# An antibody interface on the ubiquitin-like domain of parkin

The surface this antibody Fv covers runs across the β-sheet of the ubiquitin-like domain of mouse parkin, an E3 ubiquitin ligase, and extends to neighboring loops and one side of a helix. It mixes exposed hydrophobic side chains with charged and polar ones.

Target sequence: MIVFVRFNSSYGFPVEVDSDTSILQLKEVVAKRQGVPADQLRVIFAGKELPNHLTVQNCDLEQQSIVHIVQRPRRR

Starting design: VH: QVQLVQSGAEVKKPGASVKVSCKASGYTFFDFYIHWVRQAPGQGLEWMGYIGTYYGRPSYHQNFKDRVTMTRDTSISTAYMELSRLRSDDTAVYYCARWDGGGEGELGLGIWGQGTTVTVSS VL: DIVMSQSPSSLSASVGDRVTITCKSSQSLLTKGFDRNLLAWYQQKPGKSPKLLIYWASTRASGVPDRFSGSGSGTDFTLTISSLQPEDFATYYCQQLEKNWTFGQGTKLEIK

In silico complex, binder last:
């Protein structure tokens, strides 16, 4: 399935995923494409941050779902 | 350069199985799904399914679900499609393809293998 | 399945002609969040693998000549070749990318 990743723009970046794809894996794909560290990314869906260990299925992500990526430097 | 190179032509008898390989080069193999598409002689393109290369999870079109197996081996950057219980109407060229023709978010199958001809005859 | 219907099944045209091929889907391909359509067009020359021409219904893929354009939204889509060239002899396919990535049956273009 295709989900859309929005990174501070009106245009979504598409990513192929399946039900077992983890949020961490999604971050790693986005990080590679954007040239940023994956551990600085936070994934927001429906107003909530998605934790790394959850999967597409666990988060109720579906075809054409839009997730927002926020970059924040890791501290601590 | 990004390439998909497929195994050579196959001649099979009805009831047999065929396994086609698709070797990827020029990119990180587990970043992209591999799709399989076939084309019978004089006919159109028929989407068979895809495999997610990271976890090896396939998704099949219902017309093939009980006869097709899609797998991959990440150590050699190779995807496989196996079709069992072959019939004469399975005679076709079988293509592997990858989404995004240049890694620039092109939403479509932009990279194709050269095709593998499978002939099923008695 | 989303059924993709192309028209015409075949046509003949002369070099320099404007050619139009249509594609209709059984369901809307308009995205929920981007006002864009999950539709692609491919060109296939005899004995060759398909080549991606158009994605998002109207965006040309890298390296595709300007004479190729796509239009339409929802269920009705059109591929246009504005000035047909001899190398455009091919079969053209539309494809939906919403679910199970089905193709249209193809349109064969012959150059007179």
């Amino acid at each position: 399935m295709i989900v859309f990743v929005r990174f501070n723009s009106s245009y979504g970046f598409p990513v192929e995923v399946d039900s077992d794809t983890s949020i961490l894996q999604l971050k790693e794909v986005v990080a590679k494409r954007q040239g940023v560290p994956a551990d600085q990314l936070r994934v927001i869906f429906a107003g909530k941050e998605l934790p790394n260990h959850l999967t597409v299925q666990n988060c109720d992500l579906e075809q054409q779902s839009i997730v927002h990526i926020v970059q924040r430097p890791r501290r601590r | 350069q990004v390439q998909l190179v497929q195994s050579g032509a196959e001649v099979k008898k009805p009831g047999a199985s065929v396994k086609v390989s698709c070797k990827a080069s020029g990119y990180t193999f587990f970043d992209f799904y591999i799709h399989w598409v076939r084309q019978a002689p004089g006919q159109g393109l028929e989407w068979m399914g895809y495999i997610g290369t990271y976890y090896g999870r396939p998704s099949y079109h219902q017309n093939f679900k009980d006869r097709v197996t899609m797998t991959r081996d990440t150590s050699i950057s190779t995807a496989y499609m196996e079709l069992s219980r072959l019939r004469s109407d399975d005679t076709a060229v079988y293509y592997c393809a990858r989404w995004d023709g240049g890694g620039e978010g092109e939403l479509g199958l932009g990279i194709w293998g050269q095709g593998t001809t499978v002939t099923v005859s008695s | 399945d989303i059924v993709m219907s192309q028209s015409p099944s075949s046509l003949s045209a002369s070099v320099g002609d404007r050619v139009t091929i249509t594609c209709k889907s059984s369901q809307s391909l308009l995205t929920k969040g981007f006002d864009r359509n999950l539709l692609a067009w491919y060109q296939q020359k005899p004995g060759k693998s398909p080549k991606l021409l158009i994605y998002w219904a109207s965006t040309r893929a890298s390296g595709v000549p300007d004479r190729f354009s796509g239009s339409g939204s929802g269920t009705d889509f059109t591929l246009t070749i504005s000035s047909l060239q001899p190398e455009d002899f091919a079969t053209y396919y539309c494809q939906q990318l919403e679910k199970n990535w089905t193709f249209g049956q193809g349109t064969k273009l012959e150059i007179k």

Residues are numbered sequentially along each chain, without an antibody numbering scheme. Binder residues are labeled heavy or light, and all others belong to parkin. All structures and outcomes here come from computation rather than experiment. Each trial alters the working design, the best variant so far, and is compared with it.

## The light chain and the sheet

Trial 1 changes T to L at light position 31, in CDR-L1. Its predicted effect is to weaken binding. The threonine rests against F4 on the sheet and Q64 in an adjacent loop. Leucine offers more hydrophobic surface, but the variant cannot be placed reliably on parkin, so the cause is unclear. Threonine stays.

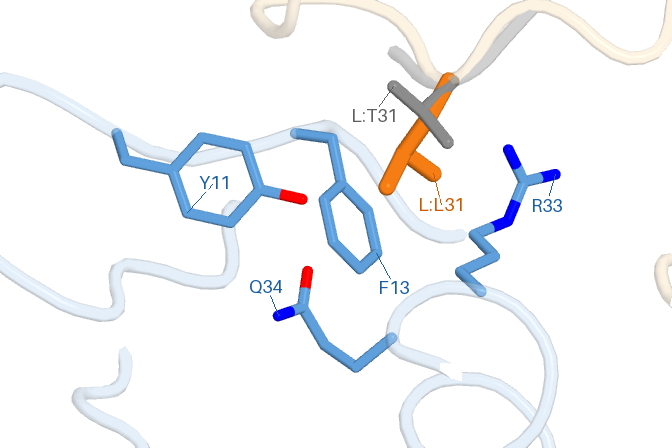
T to L at light position 31 is overlaid on the new pose, with the old side chain gray, the new one orange, and parkin Y11, F13, R33 and Q34 blue. Dashes in these pictures mark polar contacts in a single prediction; the text goes by what most predictions agree on, which may be fewer bonds.

Trial 2 combines W to I at heavy position 99, E to W at heavy position 104 and L to N at light position 38. This form is predicted to grip parkin less tightly. In the working design, heavy W99 of CDR-H3 covers P14, V15 and E16, heavy E104 grazes R33, and light L38 meets Q64. The variant has no dependable bound structure, and no single edit can be blamed. All are dropped.

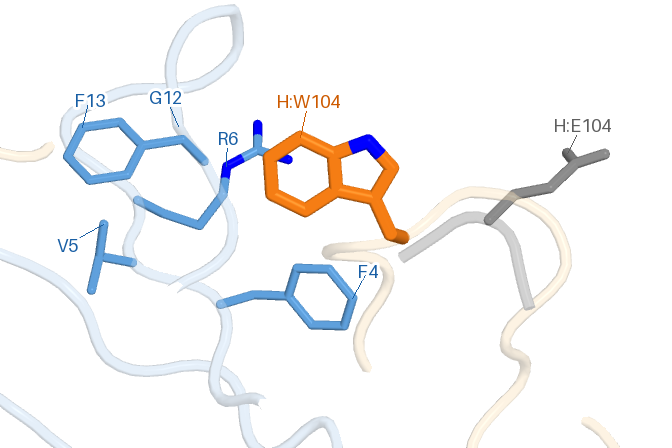
E to W at heavy position 104 is overlaid on the new pose, with parkin F4, V5, R6, G12 and F13.

Trial 3 changes T to Y at light position 31. With this edit, the modeled complex appears less stable than that of the working design. A large ring with a hydroxyl may be awkward beside F4 and Q64 in this background, though the pose is too uncertain to tell. Threonine again stays.

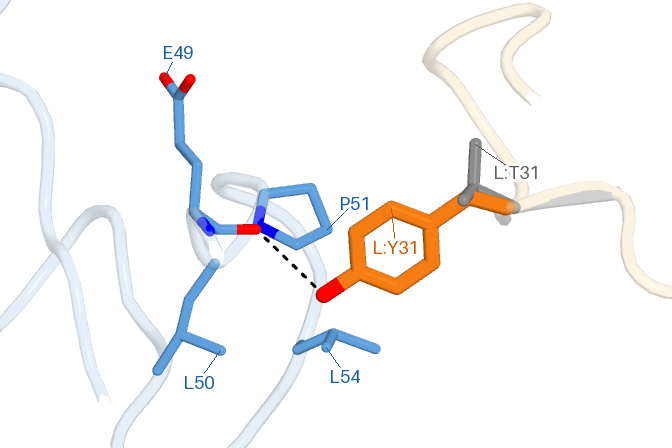
T to Y at light position 31 is overlaid on the new pose, with parkin E49, L50, P51 and L54.

Given K to Y at light position 32, the trial 4 variant is expected to fall short of the working design in binding. The lysine hydrogen-bonds to Q64 through its backbone, which tyrosine could in principle also do. That contact therefore does not explain the loss, and no trustworthy pose emerges. Lysine is retained.

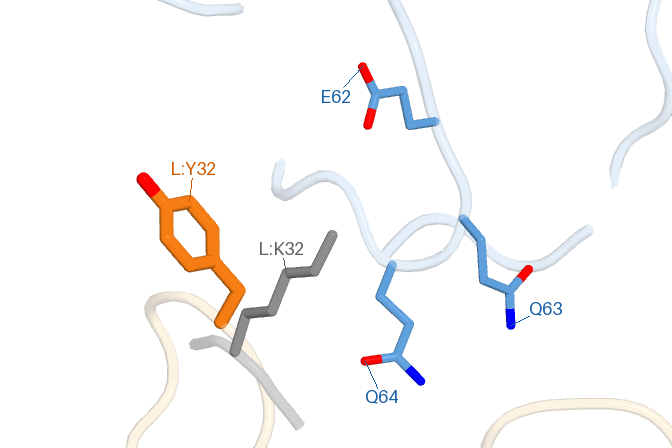
K to Y at light position 32 is shown with parkin E62, Q63 and Q64.

## The heavy chain and the acidic edge

Trial 5 changes Y to A at heavy position 33, in CDR-H1. The variant is predicted to show weaker binding than the working design. The tyrosine lies against E16 and V17, hydrogen-bonding to the backbone of V17 and D18 and to the D18 side chain. Alanine has neither ring nor hydroxyl, which plausibly explains why no convincing complex forms in the model. Tyrosine stays.

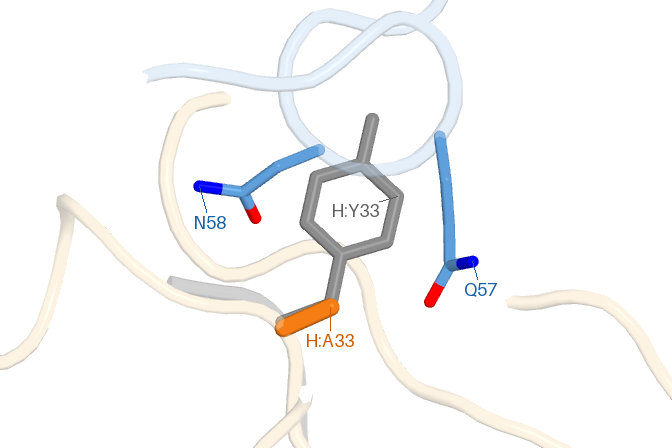
Y to A at heavy position 33 is overlaid on the new pose, with parkin Q57 and N58.

Trial 6 changes Y to S at heavy position 55, in CDR-H2. As a result, predicted affinity rises. Tyrosine leans on D20 and on Q25 of the helix, to which it also hydrogen-bonds. Serine gives these up for a hydrogen bond to D18. A hydroxyl held close to the backbone seems to suit this acidic loop better than one at the end of a ring. The edit is carried forward.

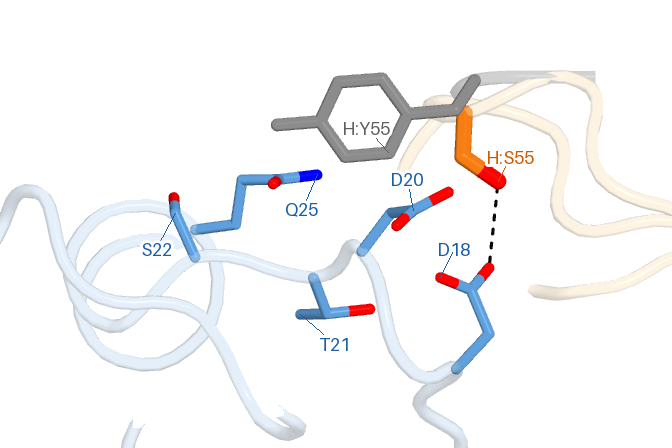
Y to S at heavy position 55 is shown with parkin D18, D20, T21, S22 and Q25.

Trial 7 changes W to L at heavy position 99. Its computed effect is to strengthen binding. In the current working design, tryptophan touches I2, P14 and E16 and hydrogen-bonds to E16, whereas leucine keeps only the packing against E16. Elsewhere, heavy F32 reaches R33 and the backbone of heavy Y33 bonds to E16. The salt bridge from heavy D31 to K32 is lost, as is the packing of light T31 and light L38 against Q64. The smaller hydrophobic residue may let CDR-H1 settle more favorably, and it is kept.

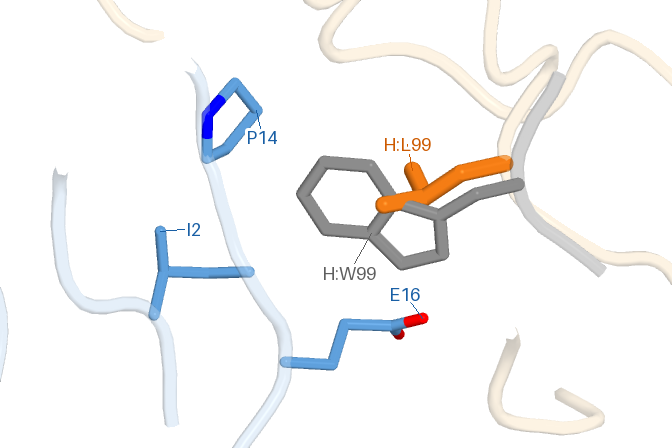
W to L at heavy position 99 is shown with parkin I2, P14 and E16.

## Along the first hairpin

Trial 8 changes W to M at light position 56, in CDR-L2. This form is predicted to hold parkin slightly more tightly. Tryptophan contacts F4, while the flexible methionine reaches both F4 and Y11. Heavy E104 also gains packing against Y11 and a hydrogen bond to its backbone, and heavy G105 bonds backbone to backbone with G12. The small benefit may thus be partly indirect. Methionine enters the working design.

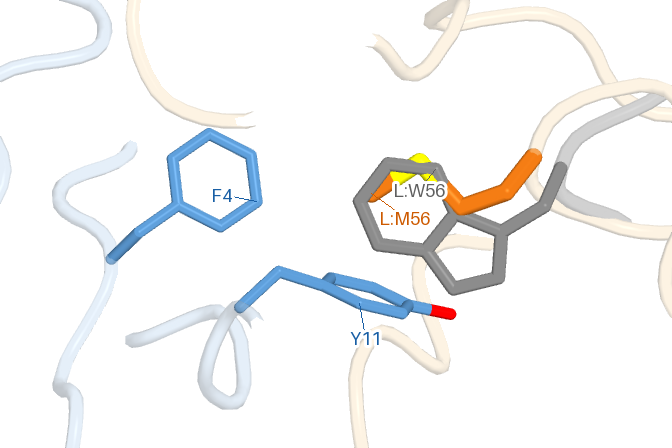
W to M at light position 56 is shown with parkin F4 and Y11.

Trial 9 changes Y to K at heavy position 33. Carrying this edit, the modeled complex appears far less stable. Lysine preserves the packing against E16 and V17 and the bond to the V17 backbone, and adds a salt bridge to D18. However, the bonds to E16 and the D18 backbone disappear. Heavy F32 leaves R33 and CDR-H3 loses hydrogen bonds to Y11 and G12, although heavy D31 regains K32 and heavy Y50 bonds to D18. Complementary charge apparently cannot replace the fit of the tyrosine, which stays.

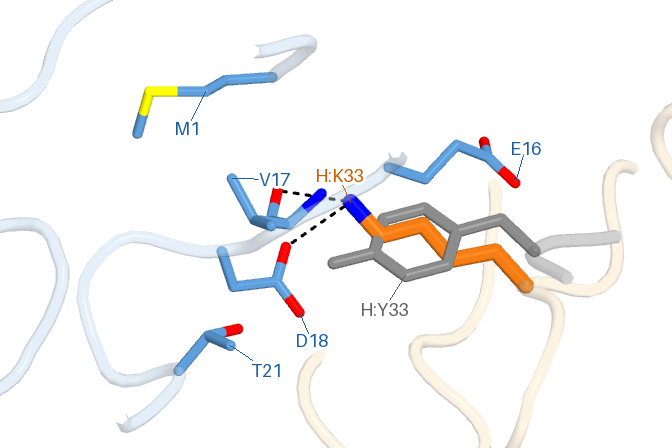
Y to K at heavy position 33 is shown with parkin M1, E16, V17, D18 and T21.

Trial 10 combines L to N at heavy position 99, E to A at heavy position 104 and L to W at heavy position 107. Given these edits, binding is expected to fall far short of the working design's. Beforehand, heavy L99 meets E16, heavy E104 bonds to S9 and the backbone of Y11 and G12, and heavy L107 covers I2 and P14. Added polarity at heavy 99 or bulk at heavy 107 could disrupt this packing, but the variant lacks a reliable pose and the effects cannot be separated. None is kept.

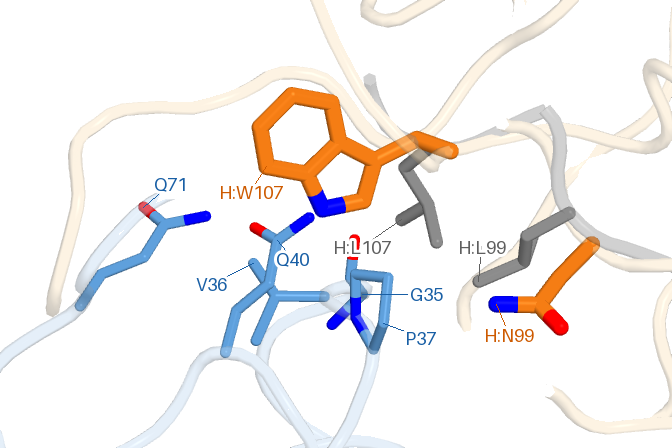
L to W at heavy position 107 and L to N at heavy position 99 are overlaid on the new pose, with parkin G35, V36, P37, Q40 and Q71.

## The helix and the patch around F4

Trial 11 changes F to Y at heavy position 32. The variant is predicted to bind more weakly than the working design. Both rings lie against R33, and tyrosine adds a hydrogen bond to it. Meanwhile, heavy Y54 shifts from Q25 to V17 and D18, and heavy E104 loses its hold on Y11. In this background, those rearrangements may outweigh the new bond. The edit is set aside.

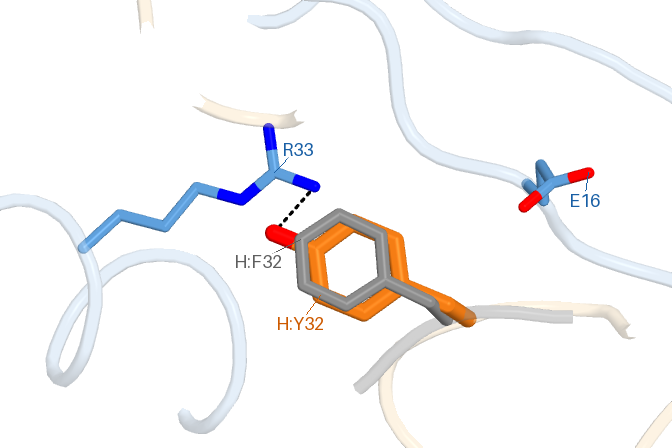
F to Y at heavy position 32 is shown with parkin E16 and R33.

Trial 12 combines F to Y at heavy position 32, T to F at light position 31 and M to W at light position 56. As a result, the binder gains computed affinity. Heavy Y32 stays against R33, and light W56 keeps F4 but gives up Y11. Where light T31 only brushes Q64, phenylalanine nestles against F4, Q64 and I66. Heavy D31 recovers its salt bridge to K32, while heavy E104 releases Y11. Heavy Y33 now packs against D18 and trades its bond to that residue's backbone for one to the backbone of M1.

A nonpolar ring is chemically suited to F4 and I66, but no trial tests light F31 alone. Leucine and tyrosine fare poorly there in the starting design, so the exact side chain, its background or both may matter. The edits are carried forward as a set.

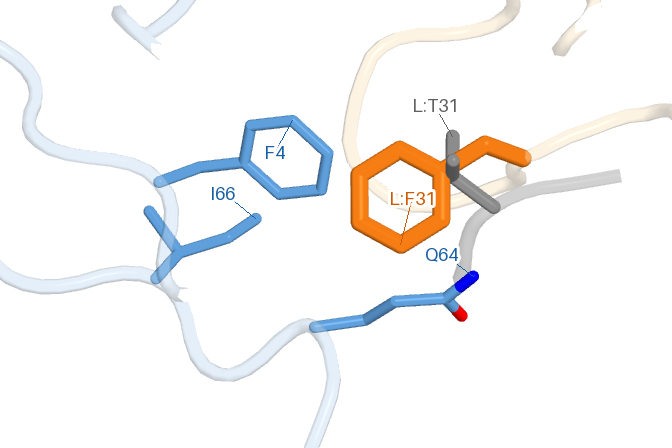
T to F at light position 31 is shown with parkin F4, Q64 and I66.

## The tip of CDR-H3

Trial 13 changes G to D at heavy position 105. Its predicted effect is to weaken binding slightly. Glycine skims G12, F13 and P14, and aspartate makes similarly faint contact, extending to Y11. A carboxylate near the surface without a bonding partner may carry a small cost. Glycine stays.

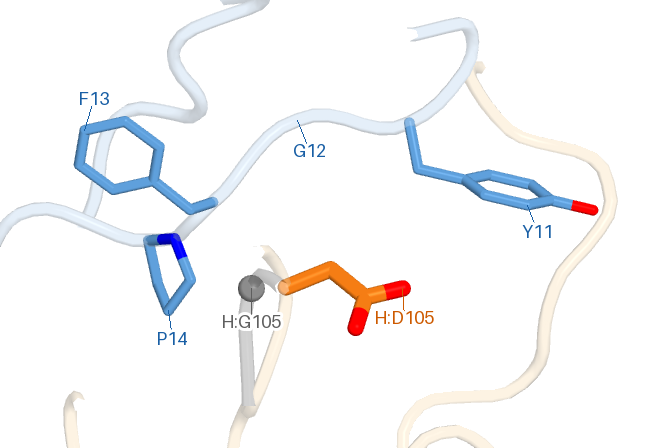
G to D at heavy position 105 is shown with parkin Y11, G12, F13 and P14.

Trial 14 changes E to G at heavy position 104. This form is expected to grip parkin a little more tightly. By now the glutamate only grazes F13, and glycine is just as marginal beside Y11 and F13. The contacts do not explain the gain, though shedding an unused charge or freeing the loop might help. The edit is kept.

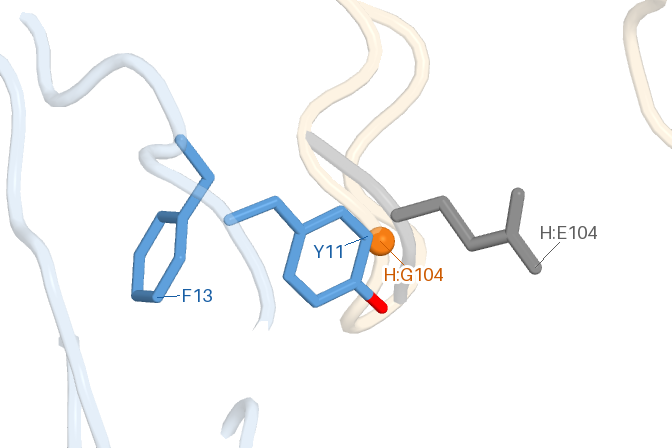
E to G at heavy position 104 is shown with parkin Y11 and F13.

Trial 15 repeats G to D at heavy position 105, now beside heavy G104. With this edit, the modeled complex appears about as stable as that of the working design. Glycine lightly touches the stretch from Y11 to P14, whereas aspartate hydrogen-bonds to Y11. Light W56 also reaches Y11, but heavy T28 loses a hydrogen bond to K32. Gains and losses seem to cancel, and glycine remains.

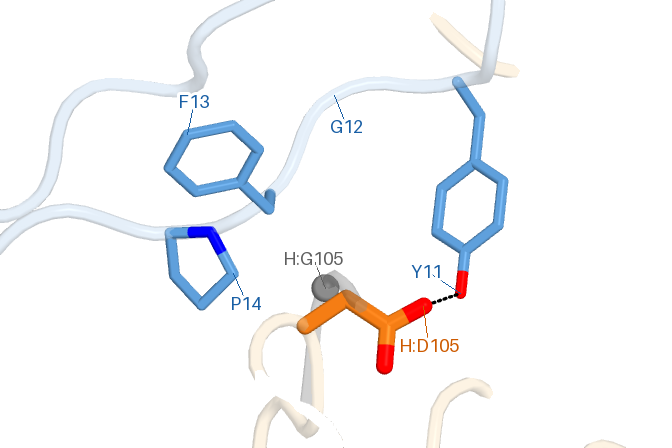
G to D at heavy position 105 is drawn beside parkin Y11, G12, F13 and P14.

## The whole interface

The best design is that of trial 14, predicted to bind far better than the start and modeled with a confident interface. It differs from the start by heavy Y32, S55, L99 and G104 and by light F31.

Final design: VH: QVQLVQSGAEVKKPGASVKVSCKASGYTFFDYYIHWVRQAPGQGLEWMGYIGTYSGRPSYHQNFKDRVTMTRDTSISTAYMELSRLRSDDTAVYYCARLDGGGGGELGLGIWGQGTTVTVSS VL: DIVMSQSPSSLSASVGDRVTITCKSSQSLLFKGFDRNLLAWYQQKPGKSPKLLIYWASTRASGVPDRFSGSGSGTDFTLTISSLQPEDFATYYCQQLEKNWTFGQGTKLEIK

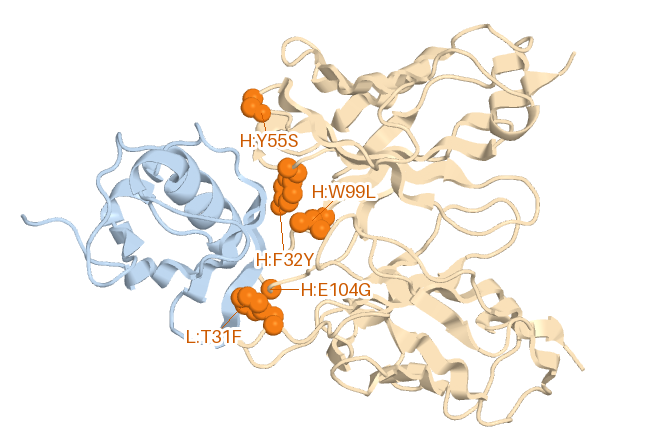
The final complex shows parkin in pale blue and the binder in pale orange, with side chains that differ from the start as orange spheres.

Along the acidic edge, the predictions favor hydrogen-bonding side chains that fit closely: tyrosine at heavy 33 against E16, V17 and D18, and a small serine at heavy 55 for D18, with heavy H35 bonding to E16. At the helix, heavy T28 and heavy D31 engage K32, heavy Y54 meets Q25, and an aromatic ring at heavy 32 lies against R33.

On the sheet, they favor hydrophobic cover. Leucines at heavy 99 and 107 meet P14, and light W101 covers I2. Light F31, F34 and W56 gather around parkin's F4, with methionine also acceptable at light 56 in the background tested. Light F31 and heavy Y32 are supported only in combination. At heavy 104 and 105, glycine does at least as well as the acidic alternatives.

The predictions argue against alanine or lysine at heavy 33, large rings at heavy 55 and 99, and, in the starting background, leucine or tyrosine at light 31 and tyrosine at light 32. They also caution against adding a salt bridge or hydrogen bond at the expense of the surrounding fit.